Student: How does a binder grip a mostly helical surface where acidic and basic side chains mix with greasy ones, when burying an unpartnered charge is costly? Our target is ribosome hibernation promoting factor from Kiritimatiellota, and the binder is a nanobody, numbered sequentially along its chain.

Target: MQVHITGRHVEISDGIREHIYGKVERTLIDFPRVEDVRIILELQKLVHTAEVLVQGKKIHVEGKASSENMYTSIDDALTKAESQLRKQHQKVQDIHHHPAS

Starting nanobody: QVQLQESGGGLVQAGGSLRLSCAASGQTSSIRAMGWFRQAPGKEREFVALIYRSITATYYADSVQGRFTISRDNAETTVYLQMNSLKPEDTAVYYCAAADPSRYPGRNDMDYWGQGTQVTVSS

Co-folded model of the target and the binder:
């Protein structure tokens, strides 16, 4: 999978990049159909926002979080994206287990 | 637990090449990143290269960029460091390291370390 990180009014340091890659590795391990993860980081005044878009074959989910700490916002946004990804995965499985009218 | 064993170190002339291997054993399914570090006499251990398991990304220290290549076996938890155009300043003990998924895997967050293998580059 590919990971793309964009900063808006914030520098993408090696520390931030490695944190994102490590968190993505831990969070998305169970979803081998994920092909692309796009992460947009923004600092506006004292609000750190992370927005995550996860894409793949039949995959399109997102997560967004804001806090006073960019690392916290990244973690929360990825957790929300993972939650959406699990929800979509269950929905596809439920369709397969329901009668094909 | 994970155990790491380096191999492939030795003596090589400047301009030469050497390939290091690191075999991981134990609970290796938990490993999310592996890397190489080195320590020269009288210096602190420094980062050399890092590779992630699922993400298509590799990282290199500036001093080795373009000369060293980190790779891994697709089905195994073995990583390699191909070292080309070697210089005397590359002389060091090279350590393999690995990071667990319950932690944040990055160059500063390695959970497991090998014993090291000596690389000596002569002029």
């Amino acid at each position: 999978m590919q990971v793309h990180i964009t900063g808006r009014h914030v520098e993408i340091s090696d520390g931030i990049r490695e944190h994102i890659y490590g968190k993505v590795e831990r969070t998305l391990i169970d979803f081998p159909r994920v092909e692309d993860v796009r992460i947009i980081l923004e600092l506006q005044k004292l609000v750190h926002t992370a927005e995550v878009l996860v894409q793949g074959k039949k995959i399109h989910v997102e997560g967004k979080a804001s806090s006073e700490n960019m690392y916290t916002s990244i973690d929360d946004a990825l957790t929300k994206a993972e939650s959406q990804l699990r929800k979509q995965h269950q929905k596809v499985q439920d369709i397969h287990h329901h009668p094909a009218s | 637990q994970v155990q790491l064993q380096e191999s492939g170190g030795g003596l090589v002339q400047a301009g030469g090449s050497l390939r290091l291997s690191c075999a991981a054993s134990g609970q290796t399914s938990s490993i999310r990143a592996m890397g190489w570090f080195r320590q020269a006499p009288g210096k602190e251990r420094e980062f050399v290269a890092l590779i992630y398991r699922s993400i298509t990304a590799t990282y290199y220290a500036d001093s080795v960029q373009g000369r060293f290549t980190i790779s891994r076996d697709n089905a195994e938890t073995t990583v390699y460091l191909q070292m080309n155009s070697l210089k005397p300043e590359d002389t060091a003990v090279y350590y393999c390291a690995a990071a667990d998924p319950s932690r944040y895997p990055g160059r500063n967050d390695m959970d497991y370390w090998g014993q090291g293998t000596q690389v000596t580059v002569s002029s």

Tutor: It needs to match both shape and charge, here mainly through its CDR loops. Every structure and binding outcome we discuss is a computer prediction, not a measurement. Each round mutates the current lead, initially the starting nanobody, and is compared with it.

Student: Round one combines Y104S and R107Q in CDR3. Tyr104 rests on the target's His19 and Gly22, while Arg107 salt-bridges to its Glu18. Would binding be unaffected?

Tutor: No, predicted binding drops sharply, and no reliable pose emerges. Losing either the ring or the charge could be responsible, since they change together.

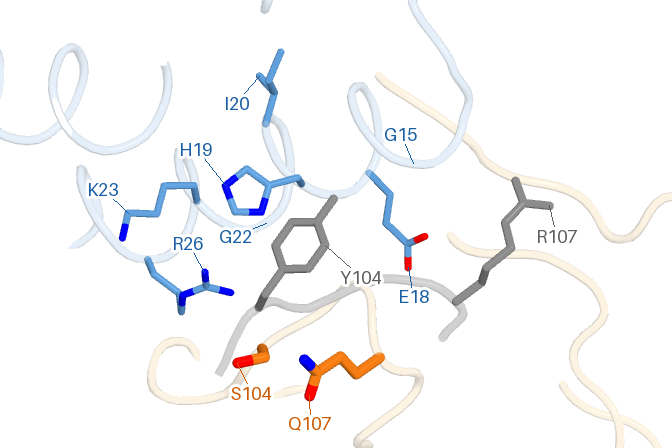
Y104S and R107Q near target Glu18, His19 and Gly22, with old side chains gray, new ones orange and target residues blue. In every panel, a dashed line is a polar contact in that particular model; some don't hold up in repeat predictions, and the text doesn't count them.

Student: Does R107L alone, replacing that partner of the target's Glu18, compromise binding?

Tutor: Yes, severely, in the prediction, and the nanobody cannot be placed with confidence. Leucine offers a carboxylate neither charge nor hydrogen bonds, so the salt bridge probably matters.

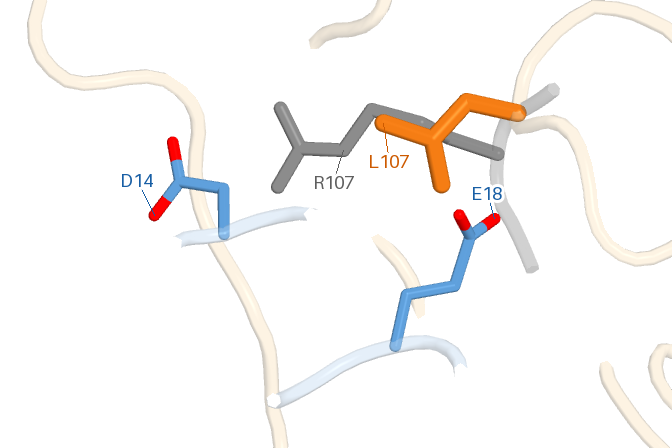
R107L beside target Asp14 and Glu18.

Student: In CDR2, Tyr52 lies against the target's Tyr21 and Glu25, and Ile55 against Val3, Tyr21, Val24 and Glu25. What consequence do Y52F and I55L have?

Tutor: Predicted binding becomes much weaker, with no dependable pose. Both look conservative, but one removes a hydroxyl and the other moves a branch point. Either might disturb a close fit.

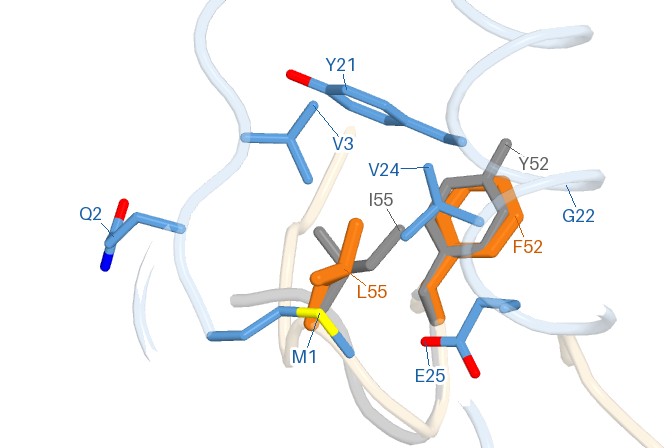
Y52F and I55L overlaid on the earlier pose, near target Val3, Tyr21, Val24 and Glu25.

Student: Thr56 in CDR2 makes a backbone-to-backbone hydrogen bond with the target's Met1. True or false: T56Y costs binding.

Tutor: True, binding is predicted to fall, and the placement becomes uncertain. Tyrosine has the same backbone atoms, so perhaps its ring is awkward beside the target's N-terminus.

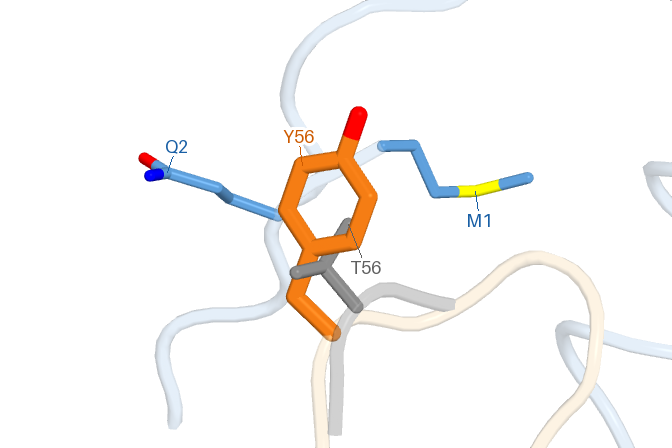
T56Y beside target Met1 and Gln2.

Student: Ile55 sits among the target's Val3, Tyr21, Val24 and Glu25, and Tyr104 on His19 and Gly22. With I55V and Y104V, would binding suffer?

Tutor: No, predicted binding improves, and this becomes the current lead. Val55 keeps isoleucine's contacts, including a backbone hydrogen bond to Glu25. Val104 touches Gly22 and Lys23, while the binder's Pro101 reaches Ile29 and Pro105 reaches Glu25. Smaller side chains may let the loops settle, though neither mutation can be credited alone.

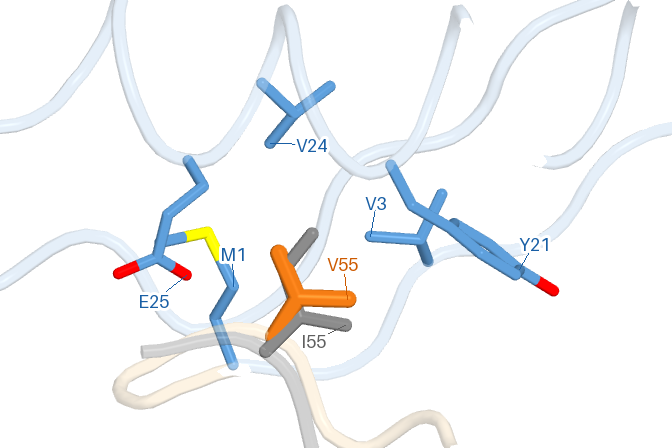
I55V among target Met1, Val3, Tyr21, Val24 and Glu25.

Student: Val55 now occupies that hydrophobic patch. Tyr59, also in CDR2, covers the target's Arg17, Glu18 and Tyr21 and hydrogen-bonds to its backbone. What do V55A and Y59R do?

Tutor: Decline, predicted to be steep, with no trustworthy pose. Alanine may underfill the patch, or arginine may be repelled by Arg17.

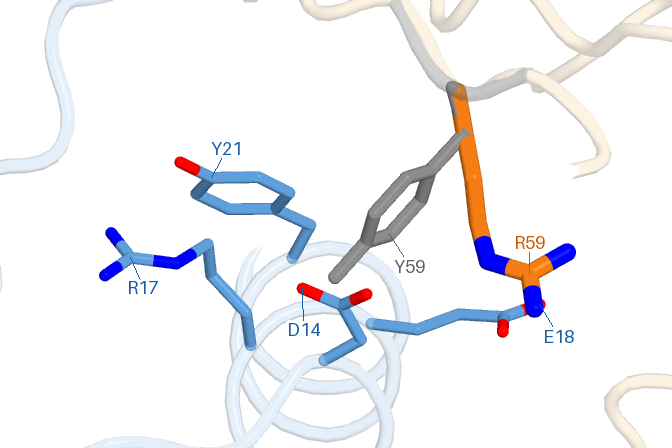
Y59R overlaid on the earlier pose, near target Asp14, Arg17, Glu18 and Tyr21.

Student: Ser54 in CDR2 hydrogen-bonds through its backbone to the target's Met1 and Glu25, and through its hydroxyl to Glu25. Would S54A leave binding unaffected?

Tutor: No, modelled binding drops. Alanine keeps the backbone bonds and touches Ile29, but the hydroxyl bond is gone. So are the salt bridge from the binder's Arg32 to Glu25 and Pro101's contact with Ile29. Serine may help organize this corner.

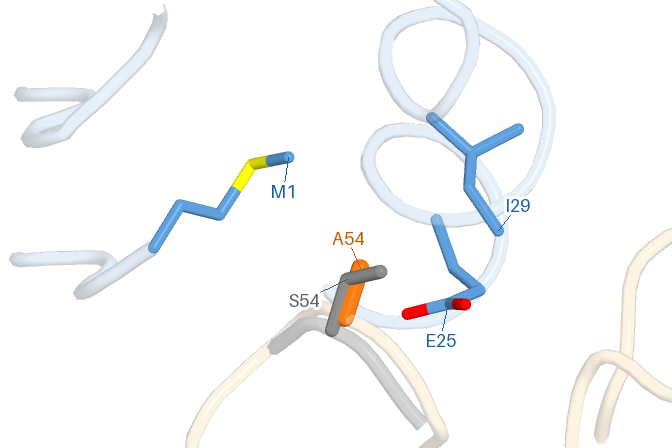
S54A near target Met1, Glu25 and Ile29.

Student: Take Ser54 again, bonded to the target's Met1 and Glu25, plus Pro105, lying on Gly22 and Glu25. Does S54N with P105A compromise binding?

Tutor: Yes, according to the prediction. Asn54 retains serine's hydrogen bonds, but Ala105 only grazes Glu18 and Gly22. The Arg32 salt bridge goes, as do Pro101's contact with Ile29 and Val104's with Lys23. Asparagine's extra size or the loss of proline's rigid ring could explain it.

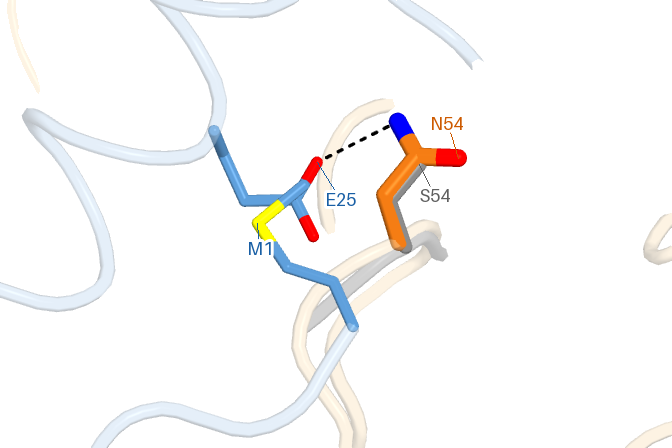
S54N near target Met1 and Glu25.

Student: Arg32 in CDR1 pairs with the target's Glu25 and leans on Ile29, while Arg53 in CDR2 just brushes Glu25. What follows from R32Y and R53K?

Tutor: Computed binding becomes far weaker, and no convincing pose is found. Tyrosine cannot form the salt bridge, which is a plausible cause, but Lys53 may contribute.

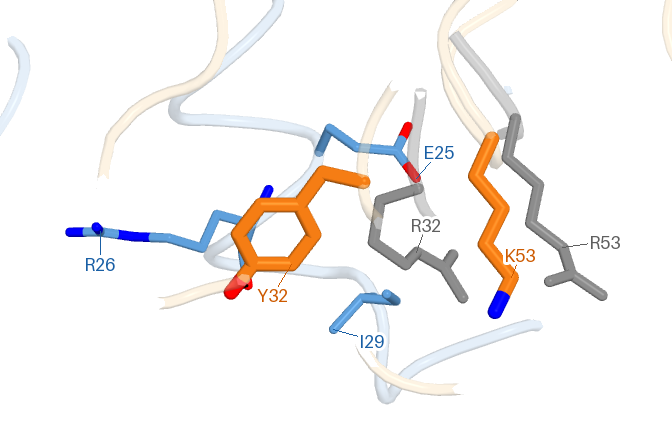
R32Y and R53K near target Glu25, Arg26 and Ile29.

Student: Val104 sits against the target's Gly22 and Lys23. True or false: V104W loses some binding.

Tutor: True, as modelled. Tryptophan touches His19 and Lys23 but leaves Gly22, while Pro105 loses Glu25 and Arg107 loses its backbone hydrogen bond to Glu18. The large ring probably nudges CDR3 out of position.

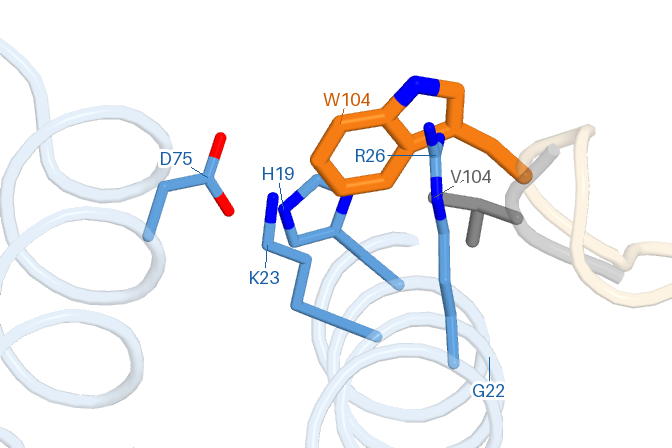
V104W near target His19, Gly22, Lys23 and Arg26.

Student: Arg103 in CDR3 makes only glancing contact with the target's Arg26. Would binding suffer with R103G?

Tutor: No, it is predicted to improve, so R103G joins the current lead. Gly103 also just skims Arg26, and Pro105 loses its contact with Glu25, so the contacts don't explain the gain. Removing a positive charge near Arg26, or freeing the backbone, might help.

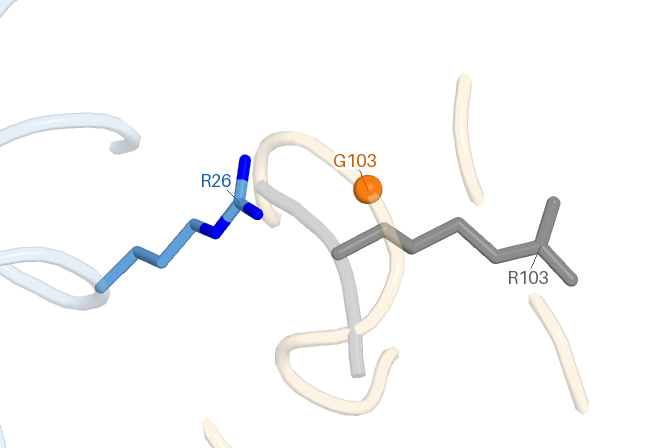
R103G beside target Arg26.

Student: In this lead, Ser54 makes backbone hydrogen bonds to the target's Met1 and Glu25. A verdict on S54K?

Tutor: Decline, in the prediction. Lysine keeps those bonds and lies against Glu25 and Ile29, and Pro105 regains Glu25. However, Arg32 loses its salt bridge, and Pro101 loses Ile29 and a backbone bond to Arg26. The long side chain seems to crowd its neighbors.

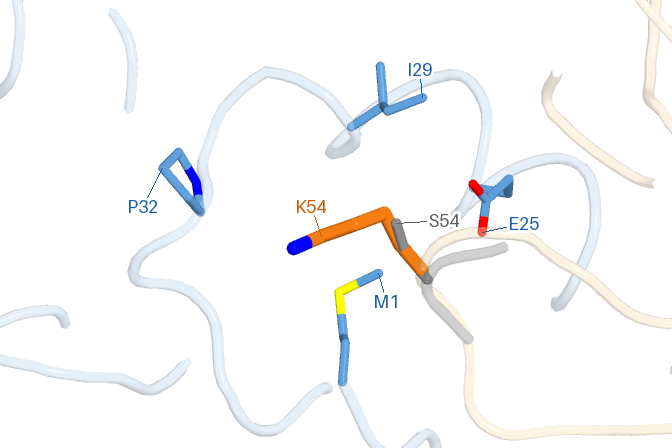
S54K near target Met1, Glu25 and Ile29.

Student: Tyr52 now hydrogen-bonds to the backbone of the target's Glu18 and contacts Tyr21 and Glu25. Pro105 touches Gly22 and Arg26. Would Y52F with P105L leave binding unchanged?

Tutor: No, predicted binding falls. Phe52 adds Gly22 but loses the hydrogen bond, Leu105 adds Glu25, and the binder's framework Asp62 approaches the target's like-charged Asp14. The extra packing may not repay the lost hydroxyl or proline's stiffness.

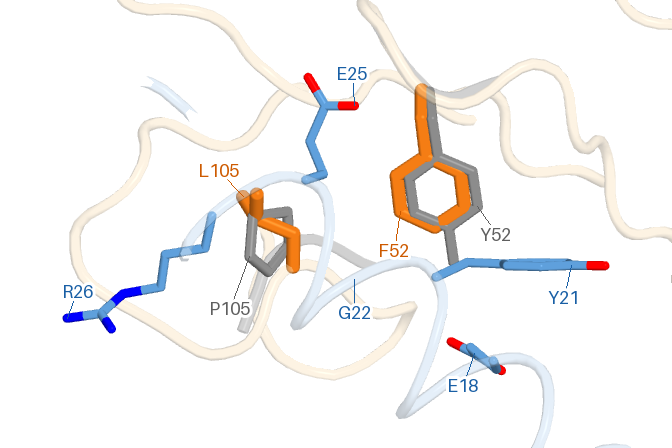
Y52F and P105L near target Glu18, Tyr21, Gly22, Glu25 and Arg26.

Student: Tyr59 lies across the target's Arg17, Glu18 and Tyr21. Does Y59S compromise binding?

Tutor: No, it is a predicted improvement and enters the current lead. Serine gives up Arg17 and Tyr21 but sits against Glu18 and hydrogen-bonds to it. A short hydroxyl side chain apparently suits that carboxylate better than a ring does. The gain comes despite Asp62 approaching the target's Asp14.

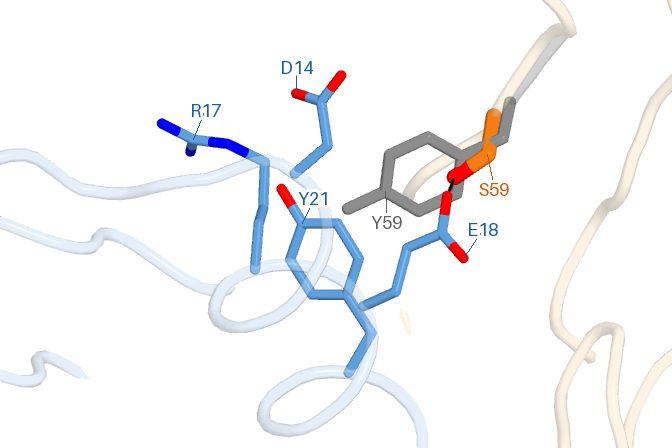
Y59S near target Asp14, Arg17, Glu18 and Tyr21.

Student: Arg107 still forms its salt bridge with the target's Glu18. What consequence does R107N have?

Tutor: Binding is expected to become far weaker, and the pose is unreliable. Asparagine is polar but short and neutral. Together with the leucine result, this suggests Glu18 needs arginine's charge and reach.

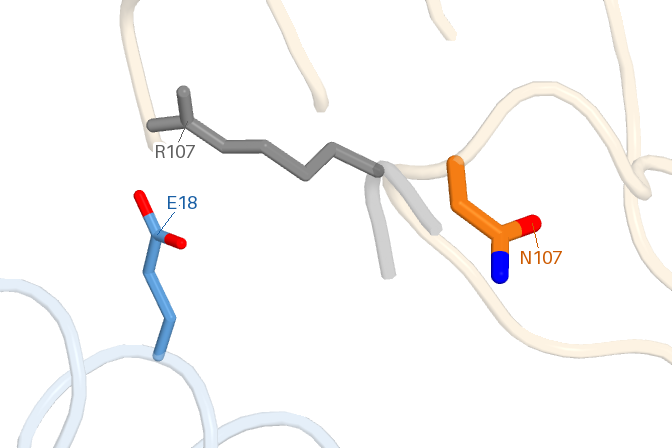
R107N beside target Glu18.

Student: Arg32 salt-bridges to the target's Glu25 and touches Ile29. True or false: R32S costs binding.

Tutor: True, the prediction shows a loss. Serine hardly reaches Glu25 and misses Ile29. Arginine likely does two jobs, pairing charges with its tip and packing with its stem.

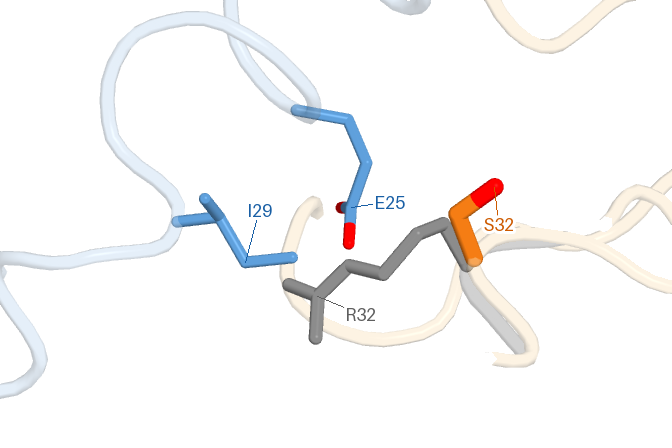
R32S near target Glu25 and Ile29.

Student: Suppose we change that same partner of the target's Glu25 and Ile29, along with Gly103, which skims Arg26. Would binding suffer with R32N and G103S?

Tutor: Yes, modelled binding suffers. Asn32 touches Glu25 but has no salt bridge or Ile29 contact. Ser103 remains marginal, and Val104 picks up Arg26. Losing arginine is the likelier cause, given R32S, though Ser103 is not cleared.

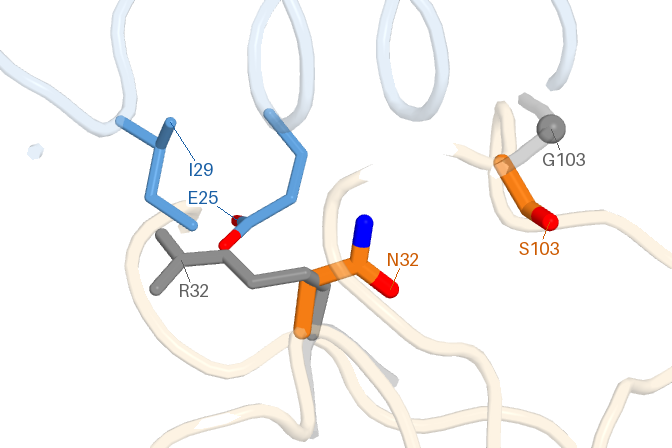
R32N and G103S, with target Glu25 and Ile29.

Student: With Ser59 in place, Ser54 has its backbone bonds to the target's Met1 and Glu25 and a hydroxyl bond to Glu25. A verdict on S54K here?

Tutor: Decline, as computed. Lysine keeps the backbone bonds, but trades the side-chain bond to Glu25 for one to Ile29's backbone, and packs against Ile29. Pro101 loses Ile29 and Thr56 loses Gln2. Every variant at 54 has separated Pro101 from Ile29, suggesting that serine best accommodates its neighbors.

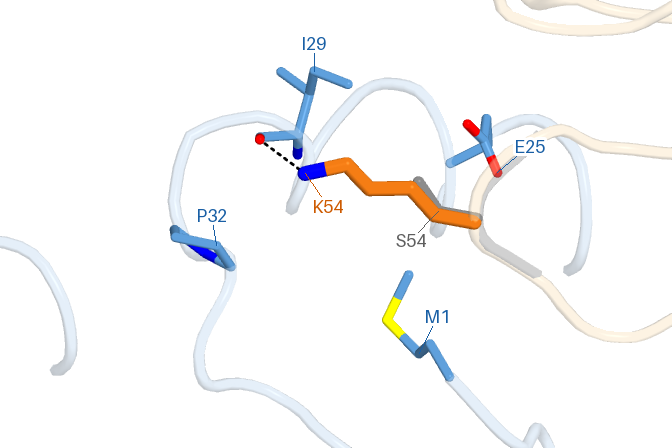
S54K with target Met1, Glu25, Ile29 and Pro32.

Student: Val55 nestles among the target's Val3, Tyr21, Val24 and Glu25. Is binding unaffected by V55N?

Tutor: No, predicted binding plunges, and no credible pose remains. Asparagine is similar in size, but its amide would probably lose water without finding partners in this largely hydrophobic patch.

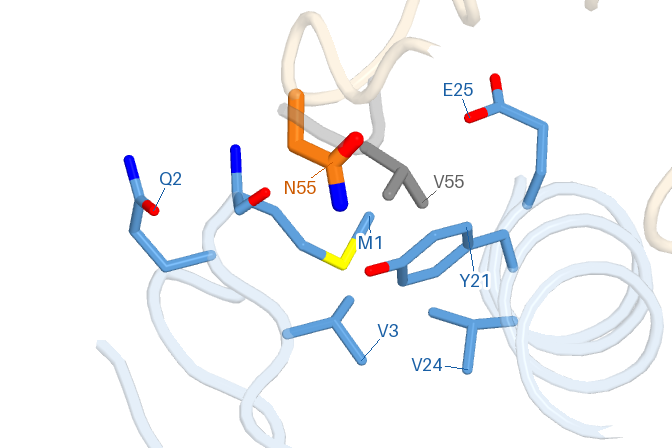
V55N overlaid on the earlier pose, near target Val3, Tyr21, Val24 and Glu25.

Student: Which design comes out best overall?

Tutor: The one carrying I55V, Y59S, R103G and Y104V. It is predicted to bind far better than the start, with a confidently modelled interface.

Final nanobody: QVQLQESGGGLVQAGGSLRLSCAASGQTSSIRAMGWFRQAPGKEREFVALIYRSVTATSYADSVQGRFTISRDNAETTVYLQMNSLKPEDTAVYYCAAADPSGVPGRNDMDYWGQGTQVTVSS

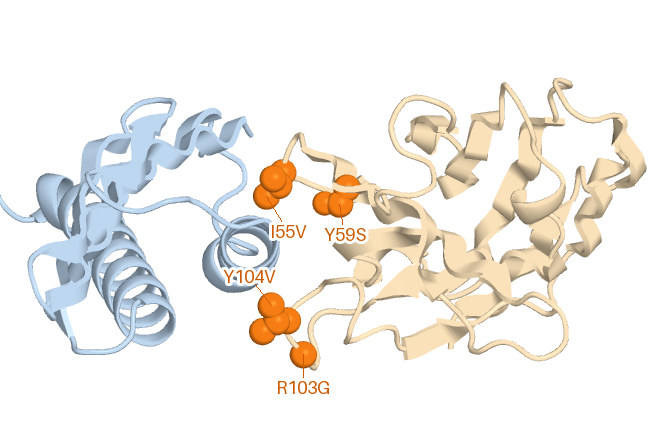
The final complex, with the target pale blue, the binder pale orange and side chains that differ from the start as orange spheres.

Student: So what does this target want from a binder?

Tutor: The predictions favor arginines at binder positions 107 and 32, paired with the target's Glu18 and Glu25. Between those charges, they favor a compact, branched hydrophobe at 55 against Val3, Tyr21 and Val24. Small hydroxyl side chains suit 54 and 59, beside Glu25 and Glu18, while the backbones of 54 and Thr56 hold Met1. In CDR3, they favor glycine at 103 near Arg26, and valine over tryptophan at 104. Tyr52 and Pro105 seem worth keeping, though they are only ever changed alongside other mutations.

What the predictions disfavor is neutralizing either anchoring arginine, putting a polar amide at 55, or adding bulk at 54, 56 or 104.